The target is a bacteriophage T5 Orf172 DNA-binding domain-containing protein from Gammaproteobacteria.

Target sequence: MVNTAQPTSIADIAYGNVYVMTHSFFSDVIKIGCTPNDPIQHAMTLSANTIGDYTLVFSLQCKNPCNVKKQIRQYLHAKAYVNEFYQVPAEVAERLLKREALRIPMLIDV

Starting nanobody, numbered sequentially along the chain: QVQLQESGGGLVQAGGSLRLSCAASGSKVSKSFVGWYRQAPGKQREFVAISLGTRTNYAGSVKGRFTISRDNAKNTVYLQMNSLEPEDTAVYYCNVFTDDPSYWGQGTQVTVSA

Backbone model:
């Protein structure tokens, strides 16, 4: 019997959350990421590892959340700022994540 | 794996200047959330400066005196410290933020004499 429920890396998360966060020092950018963990706890963990606070704005539990993040990054390429930060309103990112998560889970289920 | 090496600390008289350097490998400082922290003996670690892309922010106690910058070609972060005061005496650490555990250098000592 093979235990396949646990991911081997963040990119291999079969089920988890895609999220949008803001940072207290840089309010004009948002972070879009993925995590196998509870997104509120993830925001607390990120905040403990850096200056300032991450605030969770939106999250969606879905299959292959890091693939959803990758699709959104491709769409938002021109708005990408640094790493996983983007110069877009959080509401725009929320709508895109909702749209892509519905499509991507159905495609990946094949 | 990110590796960080701080340098440029030392002993300086009040009113003097120092420039700290943090050479990074394993990550691009141009694409990272980077910062400087300090810790004096018997005190909690204190935020000094943070940068993301072209954006910066500073602790109130150092604003106007300290400047964070970077040289992307050398993959190095700097902290220019002017008008130094004895209260600035501390070990200074650079930090490069990732989604996983943050990476810290070993620190560089800055001692400001009256």
């Amino acid at each position: 019997m093979v235990n396949t429920a646990q991911p081997t890396s963040i990119a291999d998360i079969a089920y988890g959350n895609v999220y949008v966060m803001t940072h207290s020092f840089f309010s004009d950018v948002i972070k879009i990421g993925c995590t196998p963990n509870d997104p509120i706890q993830h925001a607390m963990t990120l905040s403990a590892n850096t200056i300032g606070d991450y605030t969770l704005v939106f999250s969606l539990q879905c299959k292959n959340p890091c693939n959803v993040k990758k699709q959104i990054r491709q769409y938002l390429h021109a708005k990408a700022y640094v790493n996983e930060f983007y110069q877009v309103p959080a509401e725009v990112a929320e709508r895109l994540l909702k749209r892509e998560a519905l499509r991507i889970p159905m495609l990946i289920d094949v | 794996q990110v590796q960080l090496q701080e340098s440029g600390g030392g002993l300086v008289q009040a009113g003097g200047s120092l420039r700290l350097s943090c050479a990074a490998s394993g990550s691009k400082v141009s694409k990272s959330f980077v910062g400087w922290y300090r810790q004096a003996p018997g005190k909690q670690r204190e935020f000094v400066a943070i940068s993301l892309g072209t954006r910066t922010n500073y602790a109130g106690s150092v604003k106007g005196r300290f400047t964070i910058s970077r040289d992307n070609a050398k993959n190095t972060v700097y902290l220019q410290m002017n008008s130094l005061e004895p209260e600035d005496t501390a070990v200074y650490y650079c930090n490069v933020f990732t989604d996983d555990p943050s990476y810290w250098g070993q620190g560089t000592q800055v001692t400001v004499s009256a």

All structures and effects on binding here are computational predictions, not measurements.

## Candidate 1

Problem: Is Arg55Leu with Ser102Gly a predicted downgrade from the starting nanobody, our first reference?

Solution: No, essentially a lateral move. In CDR2, leucine still lies against target Phe26 and Tyr81 but loses arginine's salt bridge to Asp28 and hydrogen bond to Tyr81. In CDR3, glycine gives up a hydrogen bond to target Asn49. These losses leave the tie unexplained, and the reference stays.

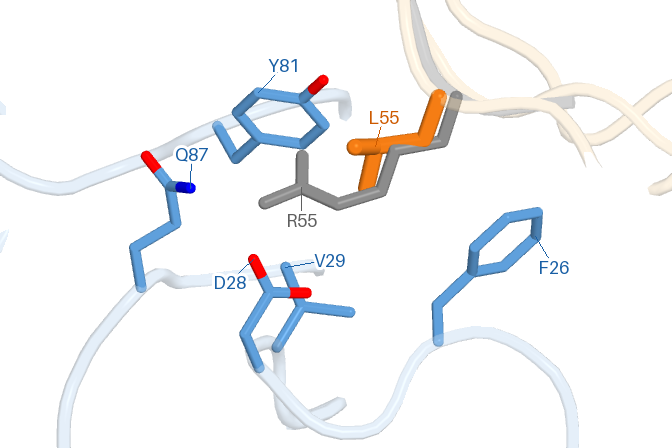
Arg55Leu, with the old side chain gray, the new one orange, and target residues including Phe26, Asp28 and Tyr81 blue. Dashes in these pictures mark polar contacts in a single prediction; the discussion ignores those that don't recur across predictions.

## Candidate 2

Problem: Is complex formation predicted to be favoured or disfavoured by Thr98Arg?

Solution: Favoured, and the edit is kept. This CDR3 threonine has no lasting contact with the target, while the longer arginine just reaches target Asn83. So faint a contact hardly explains the gain.

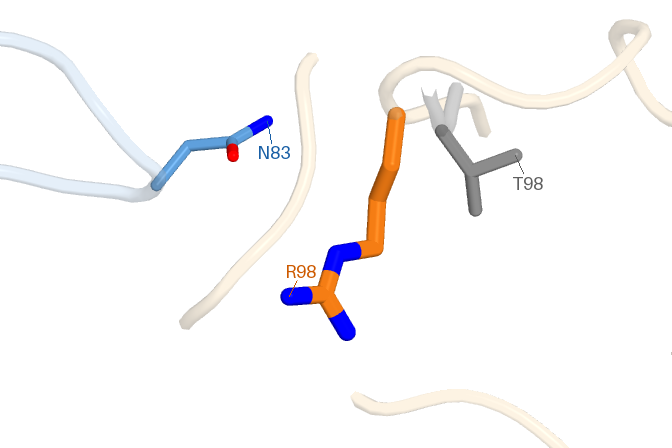
Thr98Arg with target Asn83.

## Candidate 3

Problem: Do Phe33Ile and Phe97Ala leave predicted binding unchanged?

Solution: No, it goes up, and both join the reference. In CDR1, isoleucine meets target His23, Phe26 and Phe85 just as phenylalanine does. In CDR3, alanine only grazes target Thr50, where the ring rested. Smaller side chains may let the surfaces settle together, but neither edit can be credited alone.

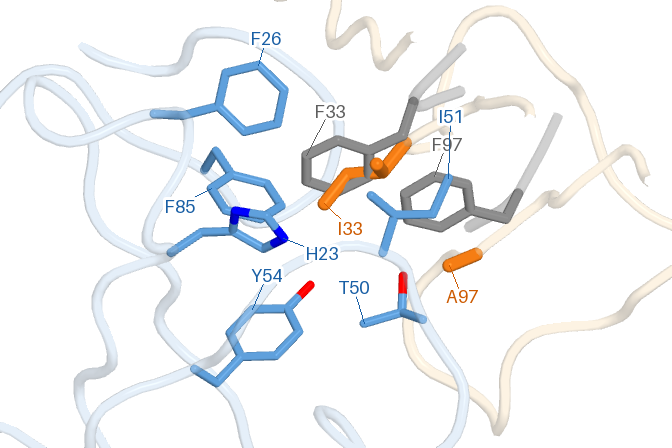
Phe33Ile and Phe97Ala with target His23, Phe26, Thr50 and Phe85.

## Candidate 4

Problem: Should Arg55Leu alone be considered a predicted downgrade?

Solution: Yes, and it is dropped. Leucine keeps contact with target Phe26 and Tyr81 and the backbone hydrogen bond to Tyr81. It cannot form arginine's salt bridge to Asp28 or side-chain hydrogen bonds to Tyr81 and Gln87, which probably accounts for the loss here.

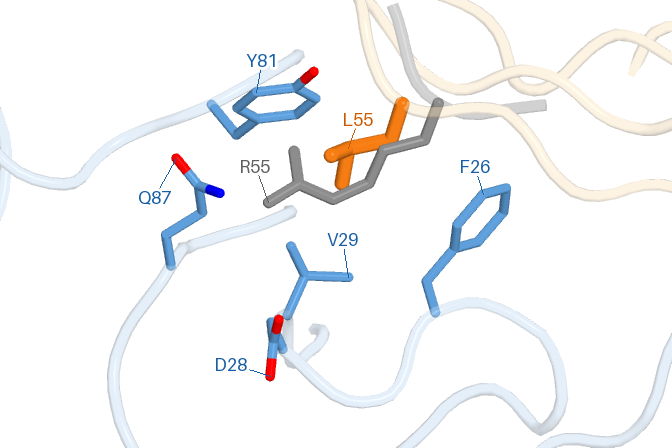
Arg55Leu with target Phe26, Asp28, Tyr81 and Gln87.

## Candidate 5

Problem: Do Thr54Arg and Ser102Gly favour or disfavour the modelled complex?

Solution: They favour it, and both are carried forward. CDR2 position 54 keeps its backbone hydrogen bond to target Tyr81. Gly102 trades serine's contacts with target Asn49 and Thr50 for a backbone-to-backbone hydrogen bond with Asn49, and binder Asn95 gains a bond to the backbone of target Ile51. A closer CDR3 fit is plausible, though neither edit is isolated.

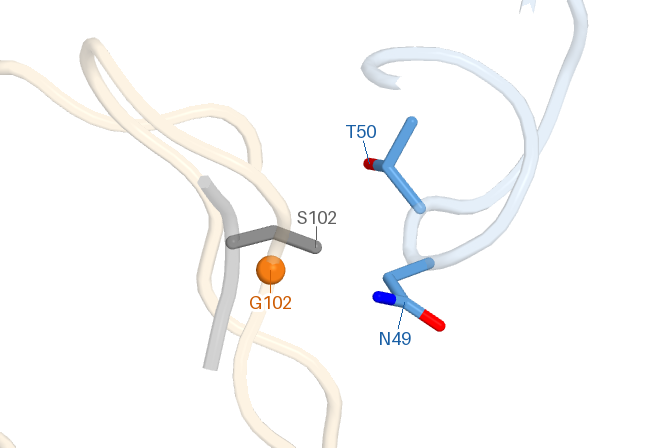
Ser102Gly with target Asn49 and Thr50.

## Candidate 6

Problem: Is predicted binding unchanged by Ser32Ala with Arg55Leu?

Solution: Yes, about unchanged, so the reference stays. CDR1 position 32 has no steady target contact either way. Leu55 again loses the salt bridge to target Asp28 but now touches Val29. That contact or the alanine may compensate, so the cost of removing Arg55 seems to depend on context.

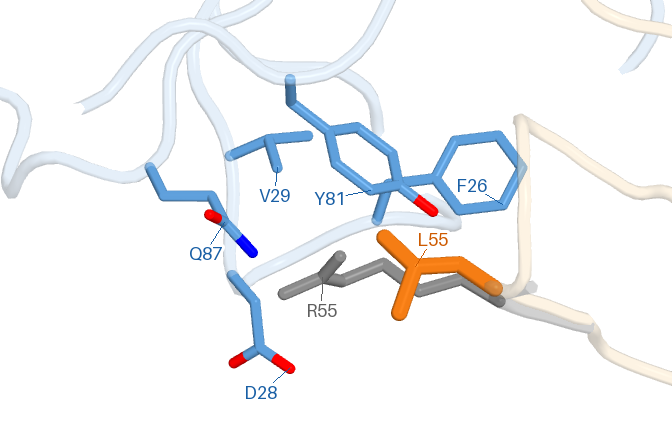
Arg55Leu with target Phe26, Asp28, Val29 and Tyr81.

## Candidate 7

Problem: Do Ser30Met, Lys31Leu and Leu52Lys amount to a predicted downgrade?

Solution: Yes, a large one, and none is kept. The CDR1 positions only skim target Val82 and Asn83. In CDR2, Lys52 keeps leucine's contacts but puts a charge among the nonpolar surfaces of target Phe26, Tyr81, Val82 and Phe85, a likely penalty. Binder Ile33 also loses target His23 and Phe26.

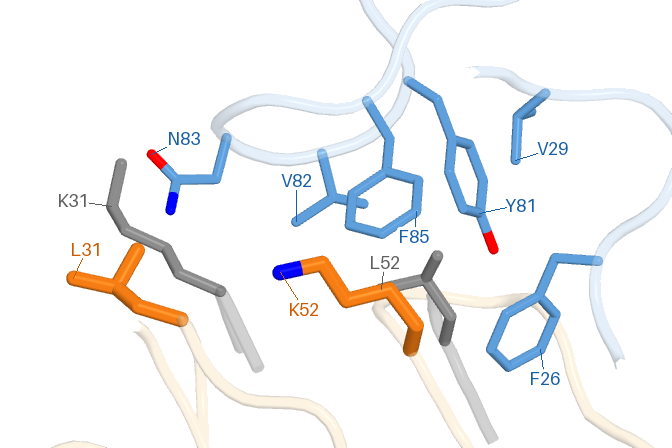
Leu52Lys and Lys31Leu with target Phe26, Tyr81, Val82, Asn83 and Phe85.

## Candidate 8

Problem: Is the complex predicted to be favoured or disfavoured by Ile33Leu, Asn57Trp and Asn95His?

Solution: Strongly disfavoured, so the reference stands. Leu33 keeps target His23 but loses Phe26 and Phe85. In CDR2, Trp57 touches target Phe25 without asparagine's hydrogen bond to its backbone. In CDR3, His95 loses the hydrogen bonds to target Asn49, Thr50 and Ile51. Any of these losses could contribute.

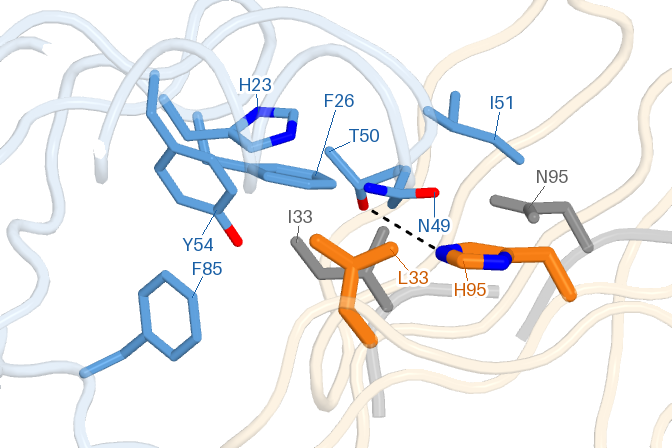
Ile33Leu and Asn95His with target Phe26, Asn49, Ile51 and Phe85.

## Candidate 9

Problem: Do Ser51Glu, Leu52Pro and Asn57Asp leave expected binding unchanged?

Solution: No, it falls sharply, and they are discarded. The complex cannot be modelled reliably, so the new contacts are unknown. Proline may distort CDR2 where Leu52 bonds through its backbone to target Tyr81, and the acids may be poor neighbours for target Phe25 and Phe26.

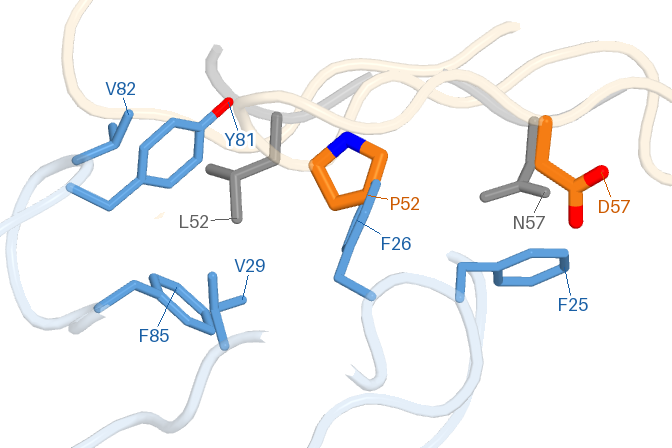
Leu52Pro and Asn57Asp laid onto the reference's pose, with target Phe25, Phe26 and Tyr81.

## Candidate 10

Problem: Should Leu52Arg with Asp99Tyr count as a predicted downgrade?

Solution: Yes, a severe one, and neither is kept. No dependable pose emerges. Arginine replaces the leucine nestled among target Phe26, Tyr81, Val82 and Phe85, and tyrosine replaces a CDR3 aspartate that hydrogen-bonds to target Asn83. Charge at binder position 52 is again a suspect.

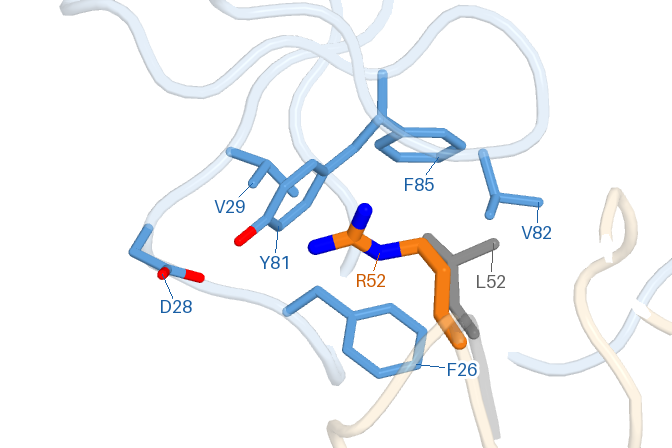
Leu52Arg with target Phe26, Tyr81, Val82 and Phe85.

## Candidate 11

Problem: Do Arg54Ser and Arg55Phe favour or disfavour predicted complex formation?

Solution: They disfavour it heavily and are dropped. Ser54 adds a hydrogen bond to target Tyr81. Phe55 lies against target Phe26, Asp28, Val29 and Tyr81 but loses arginine's salt bridge and hydrogen bonds. Removing both positive charges near Asp28 may outweigh the added contacts.

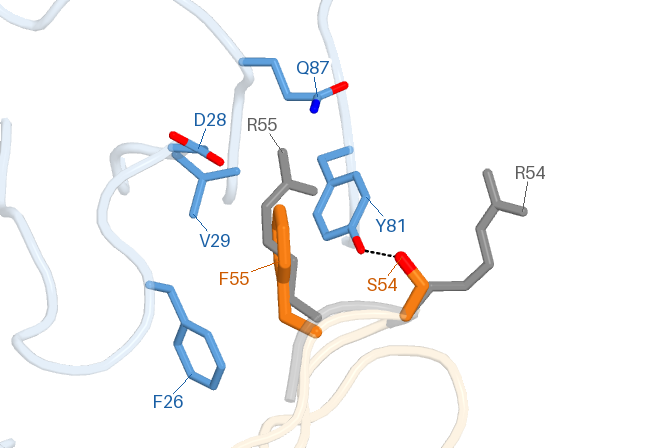
Arg55Phe and Arg54Ser with target Phe26, Asp28, Val29 and Tyr81.

## Candidate 12

Problem: Is modelled binding unchanged by Ile33Lys with Asn95Gln?

Solution: No, it drops steeply, and the reference stays. Lys33 hydrogen-bonds to target Thr50 but leaves Phe26 and Phe85. Gln95 retains the bonds to the backbone of target Asn49 and Ile51 but loses that to Thr50, and binder Trp104 loses Ile51. A new salt bridge from binder Asp100 to target Lys31 apparently cannot make up for the lost nonpolar contact.

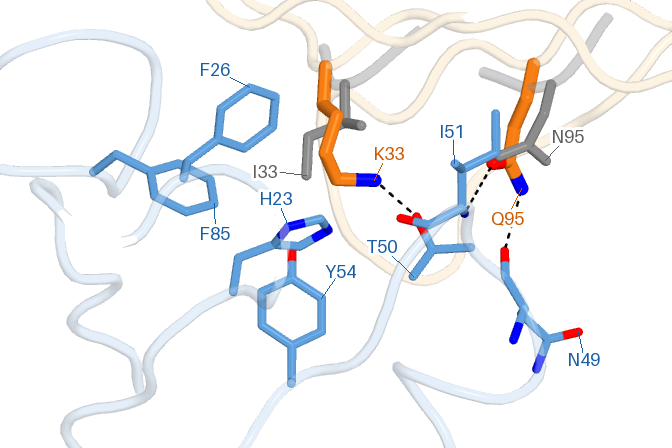
Ile33Lys and Asn95Gln with target Phe26, Thr50, Ile51 and Phe85.

## Candidate 13

Problem: Is Gly35Pro a predicted downgrade from the reference?

Solution: Yes, a large one, and it is set aside. At the end of CDR1, proline presses against target Ile51, which glycine only brushes. Binder Asn95 loses its hydrogen bond and contact with Ile51, although binder Tyr37 gains a bond there. Proline may crowd this spot or strain the nanobody's strand.

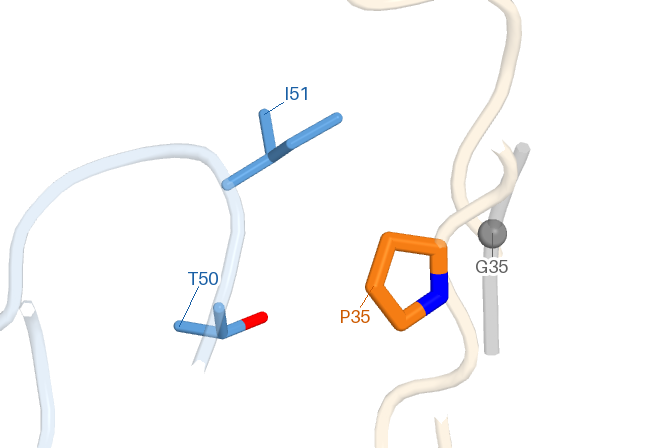
Gly35Pro with target Thr50 and Ile51.

## Candidate 14

Problem: Is the modelled complex favoured or disfavoured by Gly35Asp with Ser51Asn?

Solution: Greatly disfavoured, so neither is kept. The pose is too uncertain to show contacts. The original small residues lightly touch target Ile51 and Phe26, respectively. As with proline, position 35 may lack room, and aspartate would also put a charge beside a hydrophobic side chain.

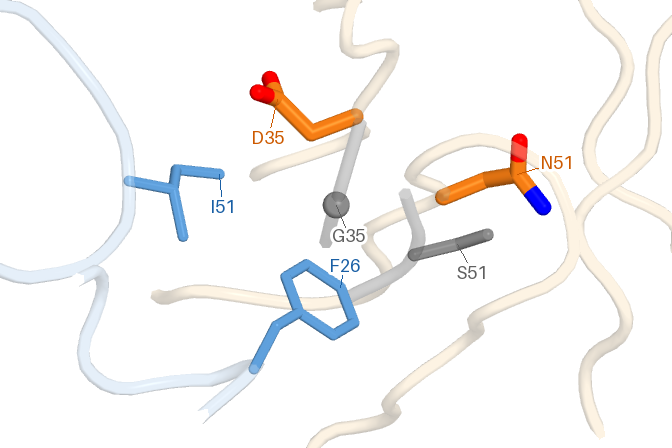
Gly35Asp and Ser51Asn with target Phe26 and Ile51.

## Candidate 15

Problem: Do Ile50Met and Leu52Lys leave predicted binding unchanged?

Solution: No, it goes far down, and the reference holds. No trustworthy pose is found. In CDR2, Ile50 bridges target Phe25, Phe26 and Ile51, and flexible methionine may fit less well. Lysine again brings charge to Leu52's hydrophobic site, although its effect is not isolated.

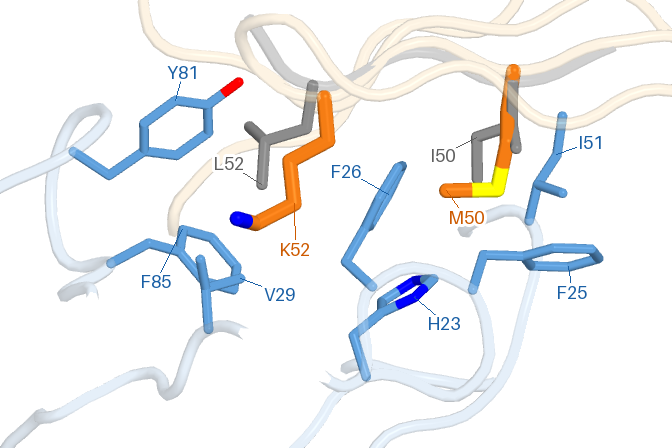
Leu52Lys and Ile50Met laid onto the reference's pose, with target Phe25, Phe26, Ile51 and Phe85.

## Candidate 16

Problem: Should Ile50Thr, Asn95Trp and Asp99Tyr be considered a predicted downgrade?

Solution: Yes, and they are dropped. Binder Thr50 keeps isoleucine's partners with less nonpolar surface. Trp95 rests on target Thr50 and Ile51 without asparagine's hydrogen bonds, and Tyr99 loses the bond to target Asn83. Bulk seems a poor substitute for these polar links.

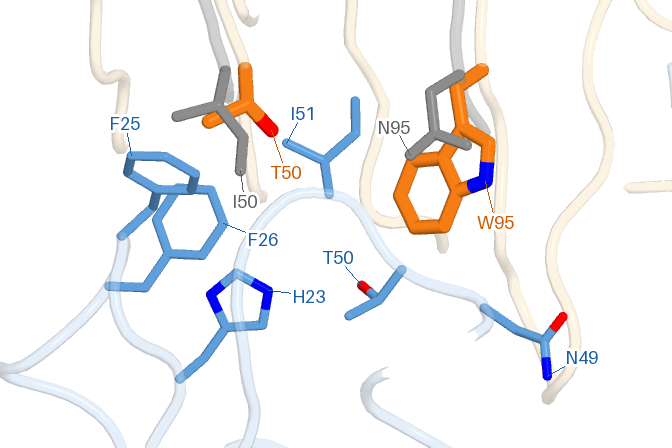
Ile50Thr and Asn95Trp with target Phe25, Phe26, Asn49 and Ile51.

## Candidate 17

Problem: Do Lys28Ile, Ser32Ala and Pro101Lys favour or disfavour the predicted complex?

Solution: They favour it and are all kept. Neither CDR1 position makes steady target contact. In CDR3, Lys101 gives up proline's contact with target Thr45 and grazes Asn49. Binder Asp100 gains a salt bridge to target Lys31, and binder Lys31 meets target Val82, while Gly102 loses its backbone bond. Removing proline may let the loop rearrange, but the credit cannot be divided.

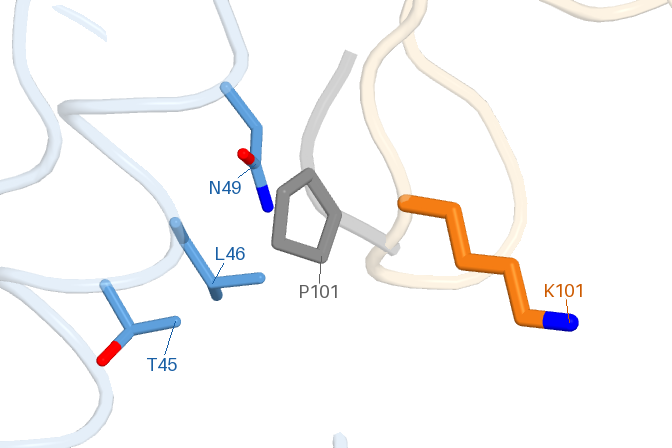
Pro101Lys with target Thr45, Leu46 and Asn49.

## The final design

Candidate 17 is the best overall, with a confidently modelled interface and far better predicted binding than the start. It carries Lys28Ile, Ser32Ala, Phe33Ile, Thr54Arg, Phe97Ala, Thr98Arg, Pro101Lys and Ser102Gly.

Final sequence: QVQLQESGGGLVQAGGSLRLSCAASGSIVSKAIVGWYRQAPGKQREFVAISLGRRTNYAGSVKGRFTISRDNAKNTVYLQMNSLEPEDTAVYYCNVARDDKGYWGQGTQVTVSA

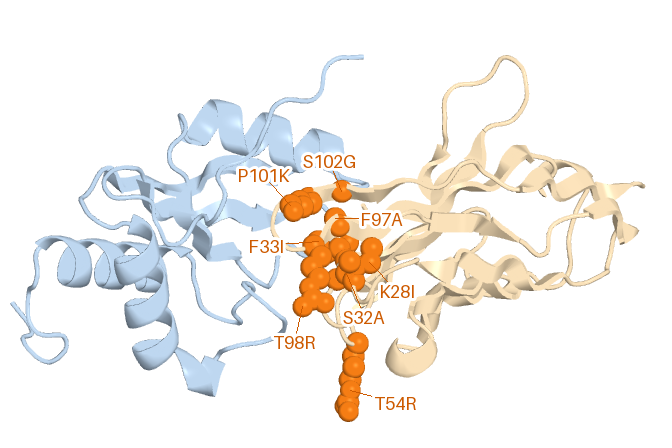
The final complex, with the target pale blue, the binder pale orange and side chains that differ from the start as orange spheres.

## What this target wants

The predictions favour nonpolar side chains over target Phe25, Phe26, Val82 and Phe85, supplied by binder Ile33, Phe47, Ile50 and Leu52. Target Ile51 is enclosed by binder Tyr37, Phe47, Ile50 and Trp104, with glycine preferred at nearby position 35.

Around these patches, they favour specific polar partners. Binder Arg55 pairs with target Asp28, Tyr81 and Gln87, although leucine is tolerated in some combinations. Binder Asn57 bonds to the backbone of target Phe25, and Asn95 to that of Asn49 and Ile51. In CDR3, the favoured design has small residues at 97 and 102, arginine at 98, and Asp100 facing target Lys31 and His42.

The predictions argue against charge at binder positions 33 and 52, proline at 35 or 52, and larger replacements for Asn95. Most of these warnings come from combined edits, so they are inferences about a pattern, and only Gly35Pro among them is tested alone.